User: The target is a bacterial Nudix hydrolase domain-containing protein.

Target sequence: MDNIEQPVIGVGAILVRPDGAVLLGYRDKPGESPSWCLPGGHVDAGESFEAAAVREIAEETGISDLRRPKLLAITQNLNSAVSVVTGAVLAKVKQEAEAFVLEPEVFTEWCWFSSGALPMPLFPASQAVLAHWQGHEPPVGWLTYPIASVA

Starting minibinder: SSELEDYGDAKIQYKDAEAIIEKLKKEIDELELSGKPEDKKRAKLLKPVLKQNQQVAADYKAYIDDFERRYLQ

In silico complex, binder last:
């Protein structure tokens, strides 16, 4: 009677360099197939999606200079047993931004990828966020609610 | 963006970078005082992160100072 499923509310951040490259980390946890994943994490109580993105990126990579972070869309995983919602946050970074591996138990490396040559496989929420950013349909079982223009 | 909008953004970013620098310095000091080998490793990892954020703050400060010099003669 009191067992109400708690939604999972997260953020995935698209950090774009002037050359158009985006940051992805190699997620390699025990019991999971490895995948490339956007930086991000859970939204804390009292945080906006943009604030959560700024905090999580600093914690995971040490990058603090996120320029004009903007929530583009909210993606929802309809395949999950619990409600899973991910905010897609776009931010610009300087060309010389350097990502450090600060949480090695989750991410083993950070790499910059051309938007036309994204790595495979992608973590599911990252795939949904990146699909929206690229103007593609969401993956099967995902729904996207646009908030702001992709620019 | 207009030059004035960029100036406003730079002031916000400078303030944010200074806050991150303060947190990193405190964390590094605590880790170094711990005496544990894993904490010393973490402190070493964070030092280049601190340096990167110090450079970010310095760059925004330089931009802000140059803007103010040009427009507040």
């Amino acid at each position: 009677m009191d067992n109400i499923e708690q939604p999972v509310i997260g953020v995935g951040a698209i950090l774009v360099r002037p050359d158009g490259a985006v940051l992805l980390g190699y997620r390699d946890k025990p019991g999971e197939s490895p995948s490339w994943c956007l930086p991000g994490g859970h939204v804390d109580a009292g945080e906006s999606f943009e604030a959560a993105a700024v905090r999580e990126i600093a914690e995971e990579t040490g990058i603090s200079d996120l320029r004009r972070p903007k929530l583009l869309a909210i993606t929802q995983n309809l395949n999950s047993a619990v409600s899973v919602v991910t905010g897609a946050v776009l931010a610009k970074v300087k060309q010389e931004a350097e990502a450090f591996v600060l949480e090695p138990e989750v991410f083993t490396e950070w790499c910059w990828f051309s938007s036309g040559a994204l790595p495979m496989p992608l973590f599911p929420a990252s795939q949904a966020v990146l699909a929206h950013w690229q103007g593609h349909e969401p993956p099967v079982g995902w729904l996207t609610y646009p908030i702001a223009s992709v620019a | 963006s207009s030059e004035l909008e960029d100036y406003g953004d730079a002031k916000i970013q400078y303030k944010d970078a200074e806050a991150i620098i303060e947190k990193l310095k405190k964390e590094i000091d605590e880790l170094e005082l711990s005496g544990k080998p894993e904490d010393k490793k973490r402190a070493k990892l964070l030092k280049p992160v601190l340096k990167q954020n110090q450079q970010v703050a310095a760059d925004y400060k330089a931009y802000i100072d140059d803007f103010e010099r040009r427009y507040l003669q």

Reply: All structures and binding effects described here are computed predictions, not laboratory measurements.

User: What does V56H do in the binder's second helix?

Reply: It is expected to hurt. Binder Val56 rests against target Asp65, and with histidine the binder has no reliable placement. The larger, more polar ring may fit poorly there. The starting sequence remains the working design.

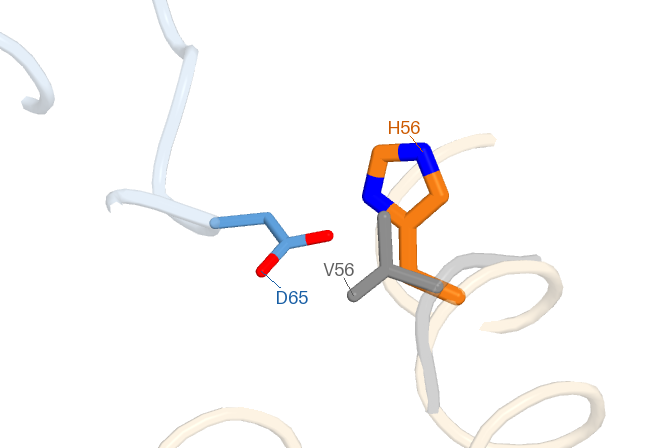
V56H laid onto the earlier pose near target Asp65, with the old side chain gray, the new one orange and the target's residues blue. Throughout, dashed lines are the polar contacts of just the one model drawn; only those that persist from model to model count as bonds in the text.

User: And N53V, a turn earlier?

Reply: Predicted binding is reduced. Binder Asn53 hydrogen-bonds to target Ser64 and the backbone of target Gly62. Valine's side chain can make neither bond, which may be why the pose becomes uncertain.

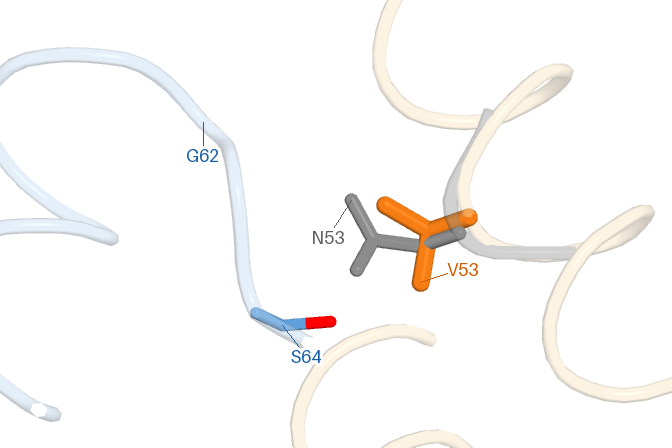
N53V laid onto the earlier pose, with target Gly62 and Ser64.

User: How does Q52M fare next door?

Reply: It comes out behind in the prediction. Binder Gln52 lies against target Glu98 and hydrogen-bonds to its backbone. Methionine has similar reach but lacks the amide, a plausible reason that no dependable pose emerges.

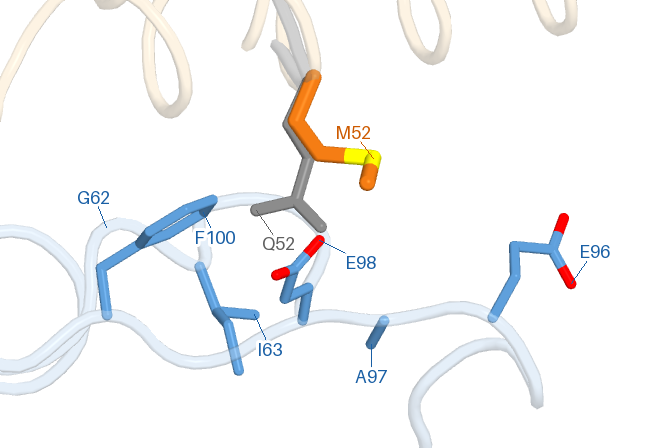
Q52M laid onto the earlier pose, near target Gly62, Glu98 and Phe100.

User: What about D9F, in the first helix?

Reply: Predicted affinity decreases. Binder Asp9 forms a salt bridge with target Arg68. Phenylalanine removes the negative charge, which probably helps position this design, and the variant has no clear binding mode.

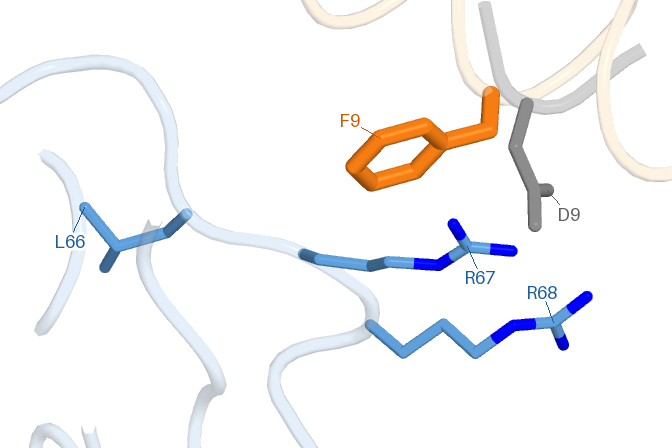
D9F with target Leu66, Arg67 and Arg68.

User: What happens with L46H, in the second helix?

Reply: This mutation is expected to hurt. Binder Leu46 only grazes target Leu102, yet histidine leaves the binder's placement in doubt. So slight a contact does not explain the result.

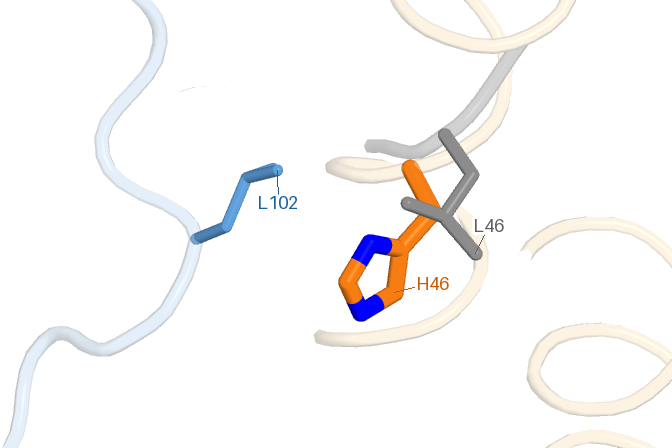
L46H beside target Leu102.

User: And Q13I, in the first helix?

Reply: Predicted binding is improved, and Q13I enters the working design. Binder Gln13 hydrogen-bonds to the backbone of target Leu66, whereas Ile13 sits against target Asp65. Binder Ile20 also gains contact with target Ala58. Meanwhile, binder Gln52 stops packing against target Glu98, and binder Asp59 loses its salt bridge to target Lys94. The new packing by nonpolar side chains appears to outweigh these losses.

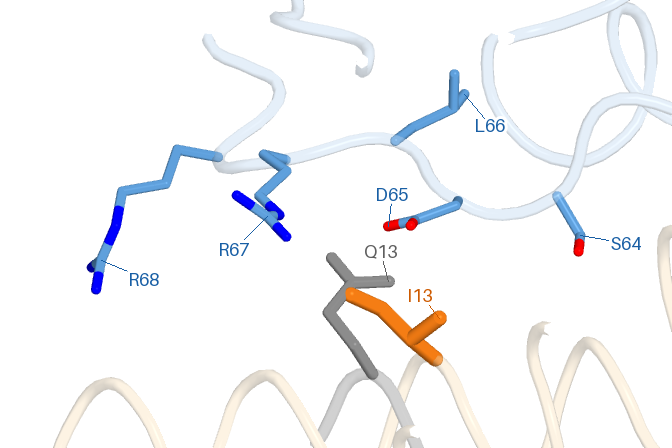
Q13I with the target stretch from Ser64 to Arg68.

User: On that background, what does D9N do?

Reply: Predicted affinity decreases sharply. Binder Asp9 both touches target Arg68 and pairs with its charge, while the asparagine variant cannot be placed reliably. Asparagine is nearly the same size but neutral, so this round and D9F both suggest that the charge matters at this stage.

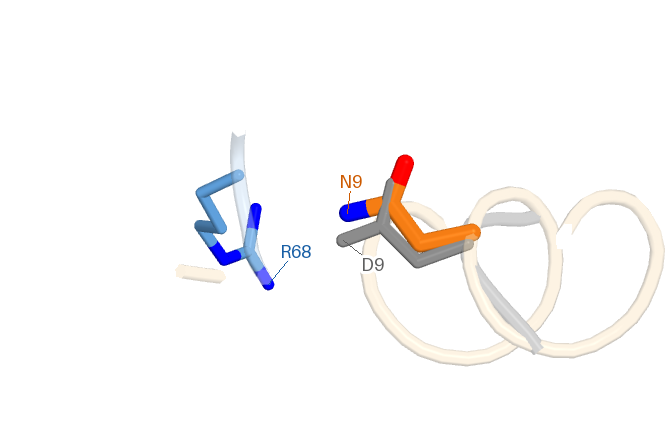
D9N laid onto the earlier pose, with target Arg68.

User: How about D6P, a turn earlier?

Reply: It comes out far behind in the prediction. Binder Asp6 also makes a salt bridge with target Arg68, and with proline the pose is unresolved. Proline removes the charge and can disrupt a helix, so either effect could be responsible.

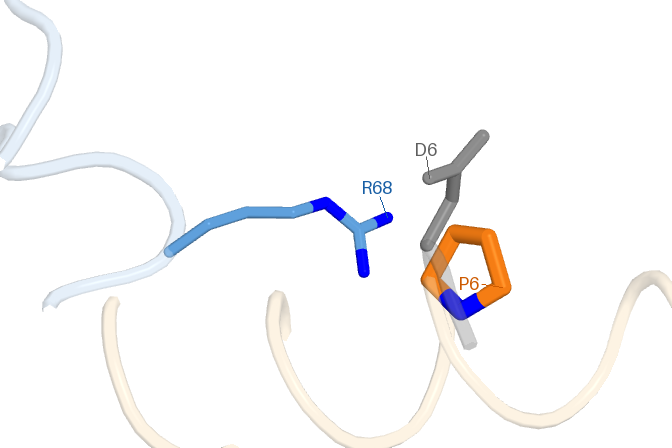
D6P laid onto the earlier pose, with target Arg68.

User: What does Q52E do in the second helix?

Reply: Predicted binding is reduced. Binder Gln52 hydrogen-bonds to the backbone of target Glu98, but Glu52 finds no lasting partner, and binder Ile20 loses contact with target Ser64. Neither glutamate nor methionine offers glutamine's hydrogen-bond donor, which suggests that the amide is useful here.

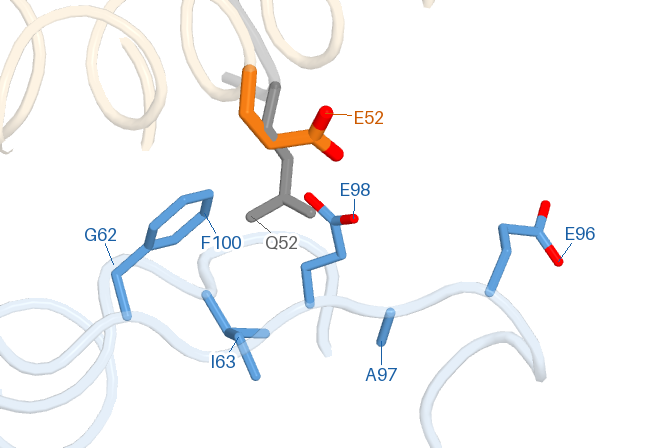
Q52E near target Gly62, Glu96, Glu98 and Phe100.

User: And V49Y, on the same helix?

Reply: It is expected to hurt badly. Binder Val49 nestles among target Gly62, Phe100 and Leu102, whereas tyrosine yields no trustworthy pose. The space probably suits a small hydrophobic group and cannot take a large ring.

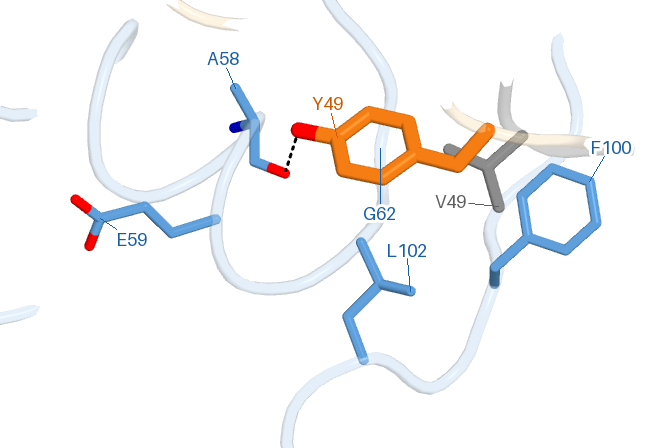
V49Y with target Ala58, Glu59, Gly62, Phe100 and Leu102.

User: What about its neighbour, P48K?

Reply: Predicted affinity increases, so P48K is carried forward. Binder Lys48 lies against target Phe100, as the proline does. Binder Leu45 gains contact with that ring too, and binder Gln52 again packs against target Glu98. Removing proline may make the second helix more regular, while lysine's hydrocarbon stem can still cover the ring.

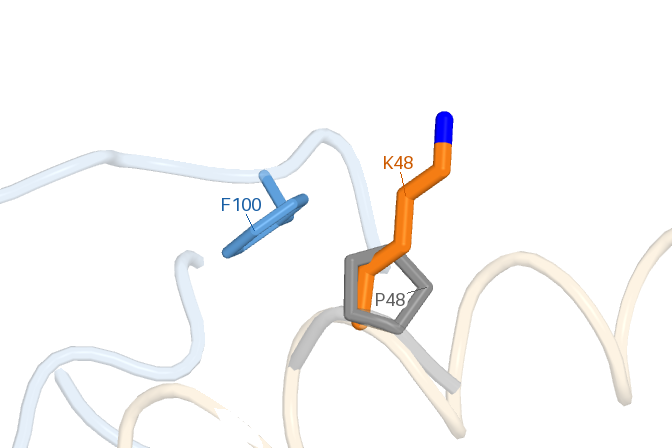
P48K beside target Phe100.

User: How does L45G compare with that design?

Reply: Predicted binding is greatly reduced. Binder Leu45 contacts target Phe100 and Leu102, but glycine only brushes Phe100, and binder Gln52 loses its packing against target Glu98. The likely cost is lost hydrophobic contact, perhaps compounded by glycine loosening the second helix.

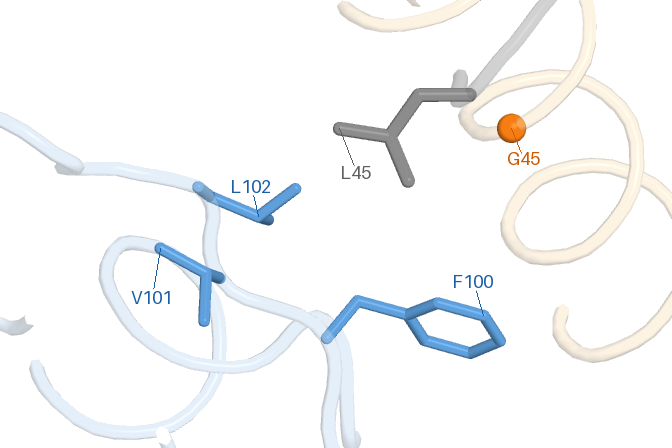
L45G with target Phe100, Val101 and Leu102.

User: What happens with N53H?

Reply: It comes out behind in the prediction. Binder His53 keeps asparagine's hydrogen bonds to target Gly62 and Ser64 and packs against both. Binder Gln52 also gains a bond to the backbone of target Gly62 and contact with target Phe100. However, binder Ile20 loses target Ala58 and Ser64, and binder Leu45 loses target Phe100. The larger ring may shift the binder, making local gains at the expense of packing elsewhere.

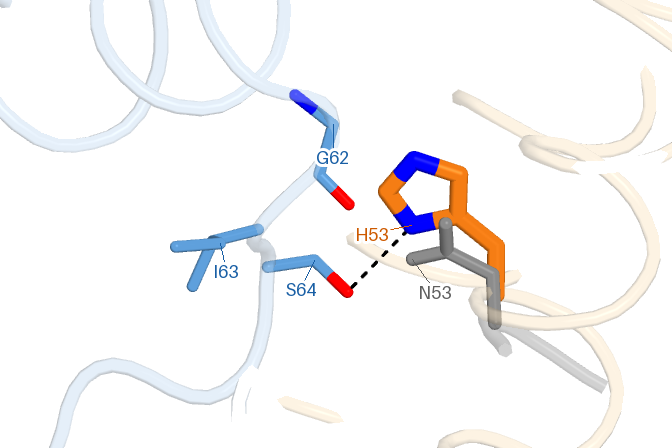
N53H with target Gly62, Ile63 and Ser64.

User: And S1Y, at the binder's amino terminus?

Reply: Predicted affinity decreases. Binder Ser1 hydrogen-bonds to target Arg68, while tyrosine makes no persistent contact with the target. Losing that interaction without a replacement may account for the drop.

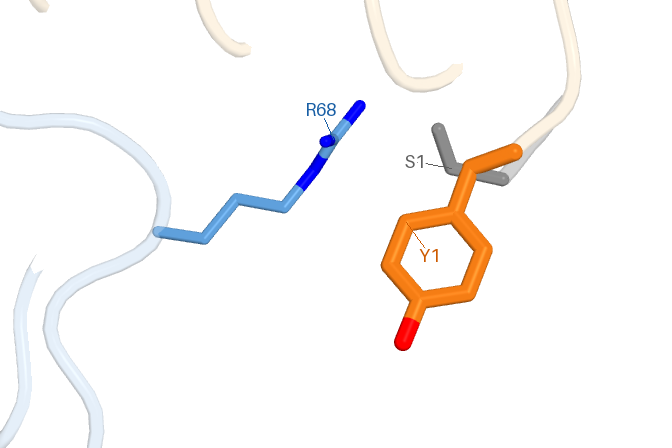
S1Y near target Arg68.

User: What does L46W do?

Reply: It is expected to hurt a great deal. Binder Trp46, like the leucine, only skims target Leu102, so the contacts offer no explanation. Since histidine also falls behind here, leucine may be supporting the binder's own fold.

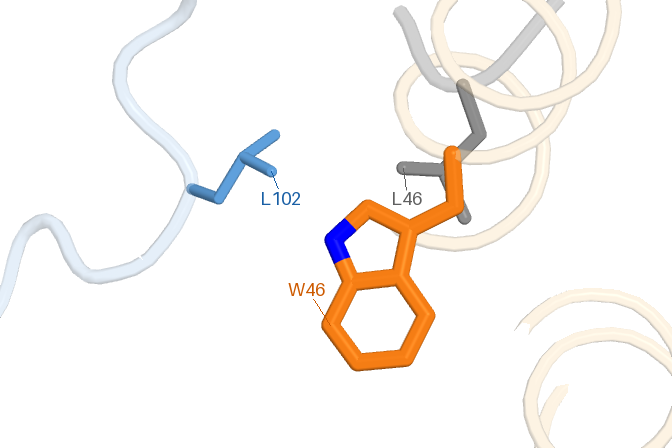
L46W beside target Leu102.

User: How about D16A, in the first helix?

Reply: It comes out far ahead in the prediction and joins the working design. Binder Asp16 hardly reaches target Val54, whereas Ala16 settles against it. Binder Ile12 gains contact with target Ala51 and Val54, and binder Asp9 trades its salt bridge with target Arg68 for packing against target Pro69. Contacts of binder Ile20 with target Ser64 and of binder Leu45 with target Leu102 are lost. Removing a charge beside a hydrophobic patch probably lets the binder's first helix lie more snugly along the target's helix.

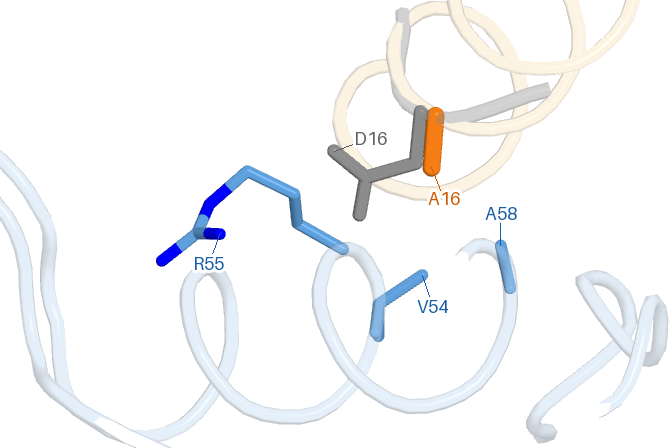
D16A with the old binder laid onto the new pose, near target Val54, Arg55 and Ala58.

User: From there, what does S1R do?

Reply: Predicted binding is essentially unchanged, and the working design keeps Ser1. In place of serine's hydrogen bond, binder Arg1 lies against target Arg68, bringing positive charges close together. The added packing may roughly offset the repulsion and the lost bond.

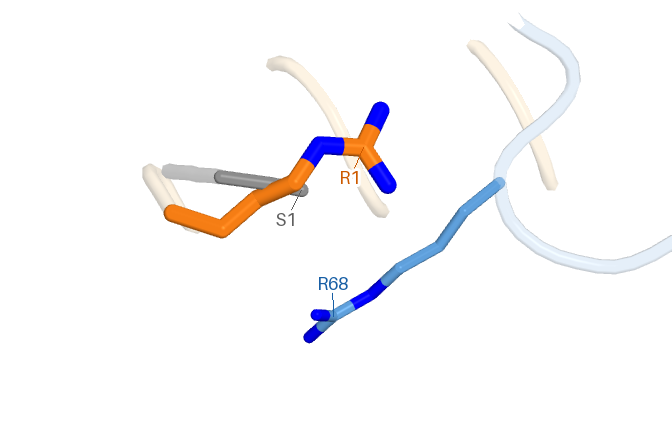
S1R near target Arg68.

User: And N53L, in the second helix?

Reply: Predicted affinity decreases steeply. Leucine cannot reproduce the hydrogen bonds from binder Asn53 to target Gly62 and Ser64, and no convincing pose remains. Together with valine and histidine, it suggests that this position needs a side chain that is both polar and compact.

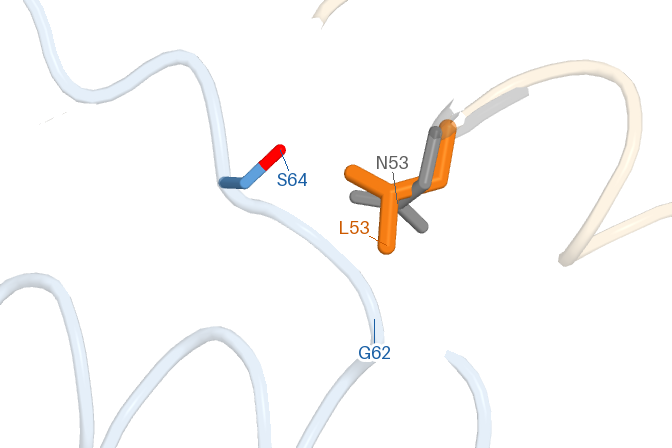
N53L laid onto the earlier pose, with target Gly62 and Ser64.

User: What about I20V, in the first helix?

Reply: It comes out about level in the prediction, so the working design keeps Ile20. Both side chains rest against target Ala58, and isoleucine's extra carbon seems to add little.

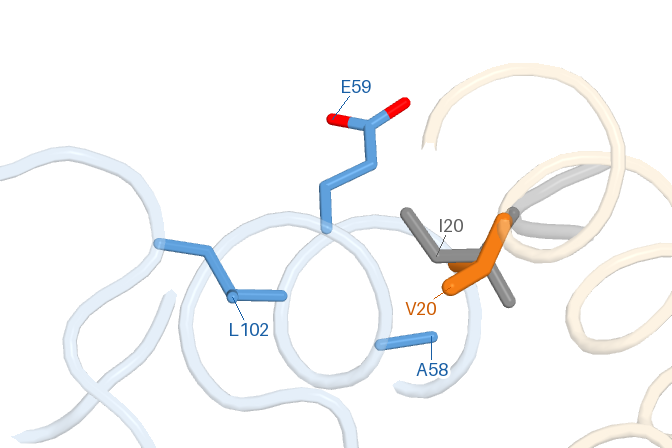
I20V with target Ala58, Glu59 and Leu102.

User: Which design ranks best overall?

Reply: The one carrying Q13I, D16A and P48K, whose predicted binding is greatly improved over the start and whose interface is modelled with confidence.

Its sequence: SSELEDYGDAKIIYKAAEAIIEKLKKEIDELELSGKPEDKKRAKLLKKVLKQNQQVAADYKAYIDDFERRYLQ

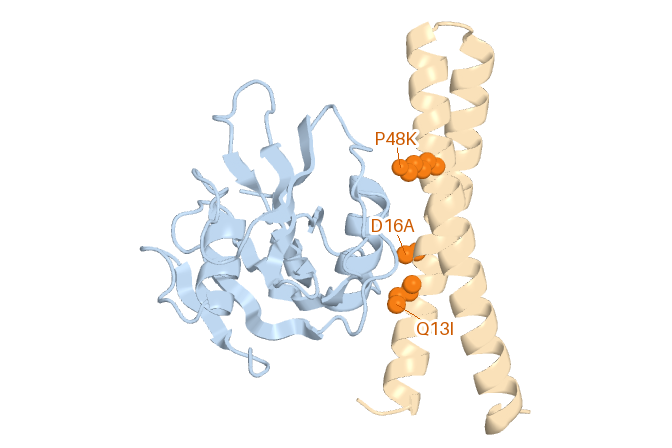
The whole final complex, with the target pale blue, the binder pale orange and the side chains changed by Q13I, D16A and P48K as orange spheres.

User: What does this target want from a binder?

Reply: The predictions favor a nonpolar face on the binder's first helix, with Ile12, Ala16 and Ile20 covering target Ala51, Val54 and Ala58. Alanine does far better than aspartate at binder position 16, and valine serves about as well as isoleucine at 20. Isoleucine is preferred to glutamine at 13, although it is not among the final design's steady contacts.

On the second helix, they favor hydrocarbon from binder Leu45, Lys48 and a small Val49 around target Phe100, with Val49 also reaching target Leu102. In the final design, binder Lys48 pairs with target Glu98, and binder Gln52, preferred to methionine or glutamate, lies against target Phe100. Binder Val56 and Tyr60 cover target Asp65.

They also favor well-matched polar groups. Binder Asn53 bonds to target Gly62 and Ser64, binder Arg42 to the backbone of target Leu102, and binder Ser1 and Asp6 engage target Arg68. Aspartate is preferred at binder position 9, though those comparisons precede the loss of its salt bridge.

In the binder, the predictions argue against rings at positions 46, 49 and 56, nonpolar or bulkier residues at 53, glycine at 45, proline at 6 and tyrosine at 1.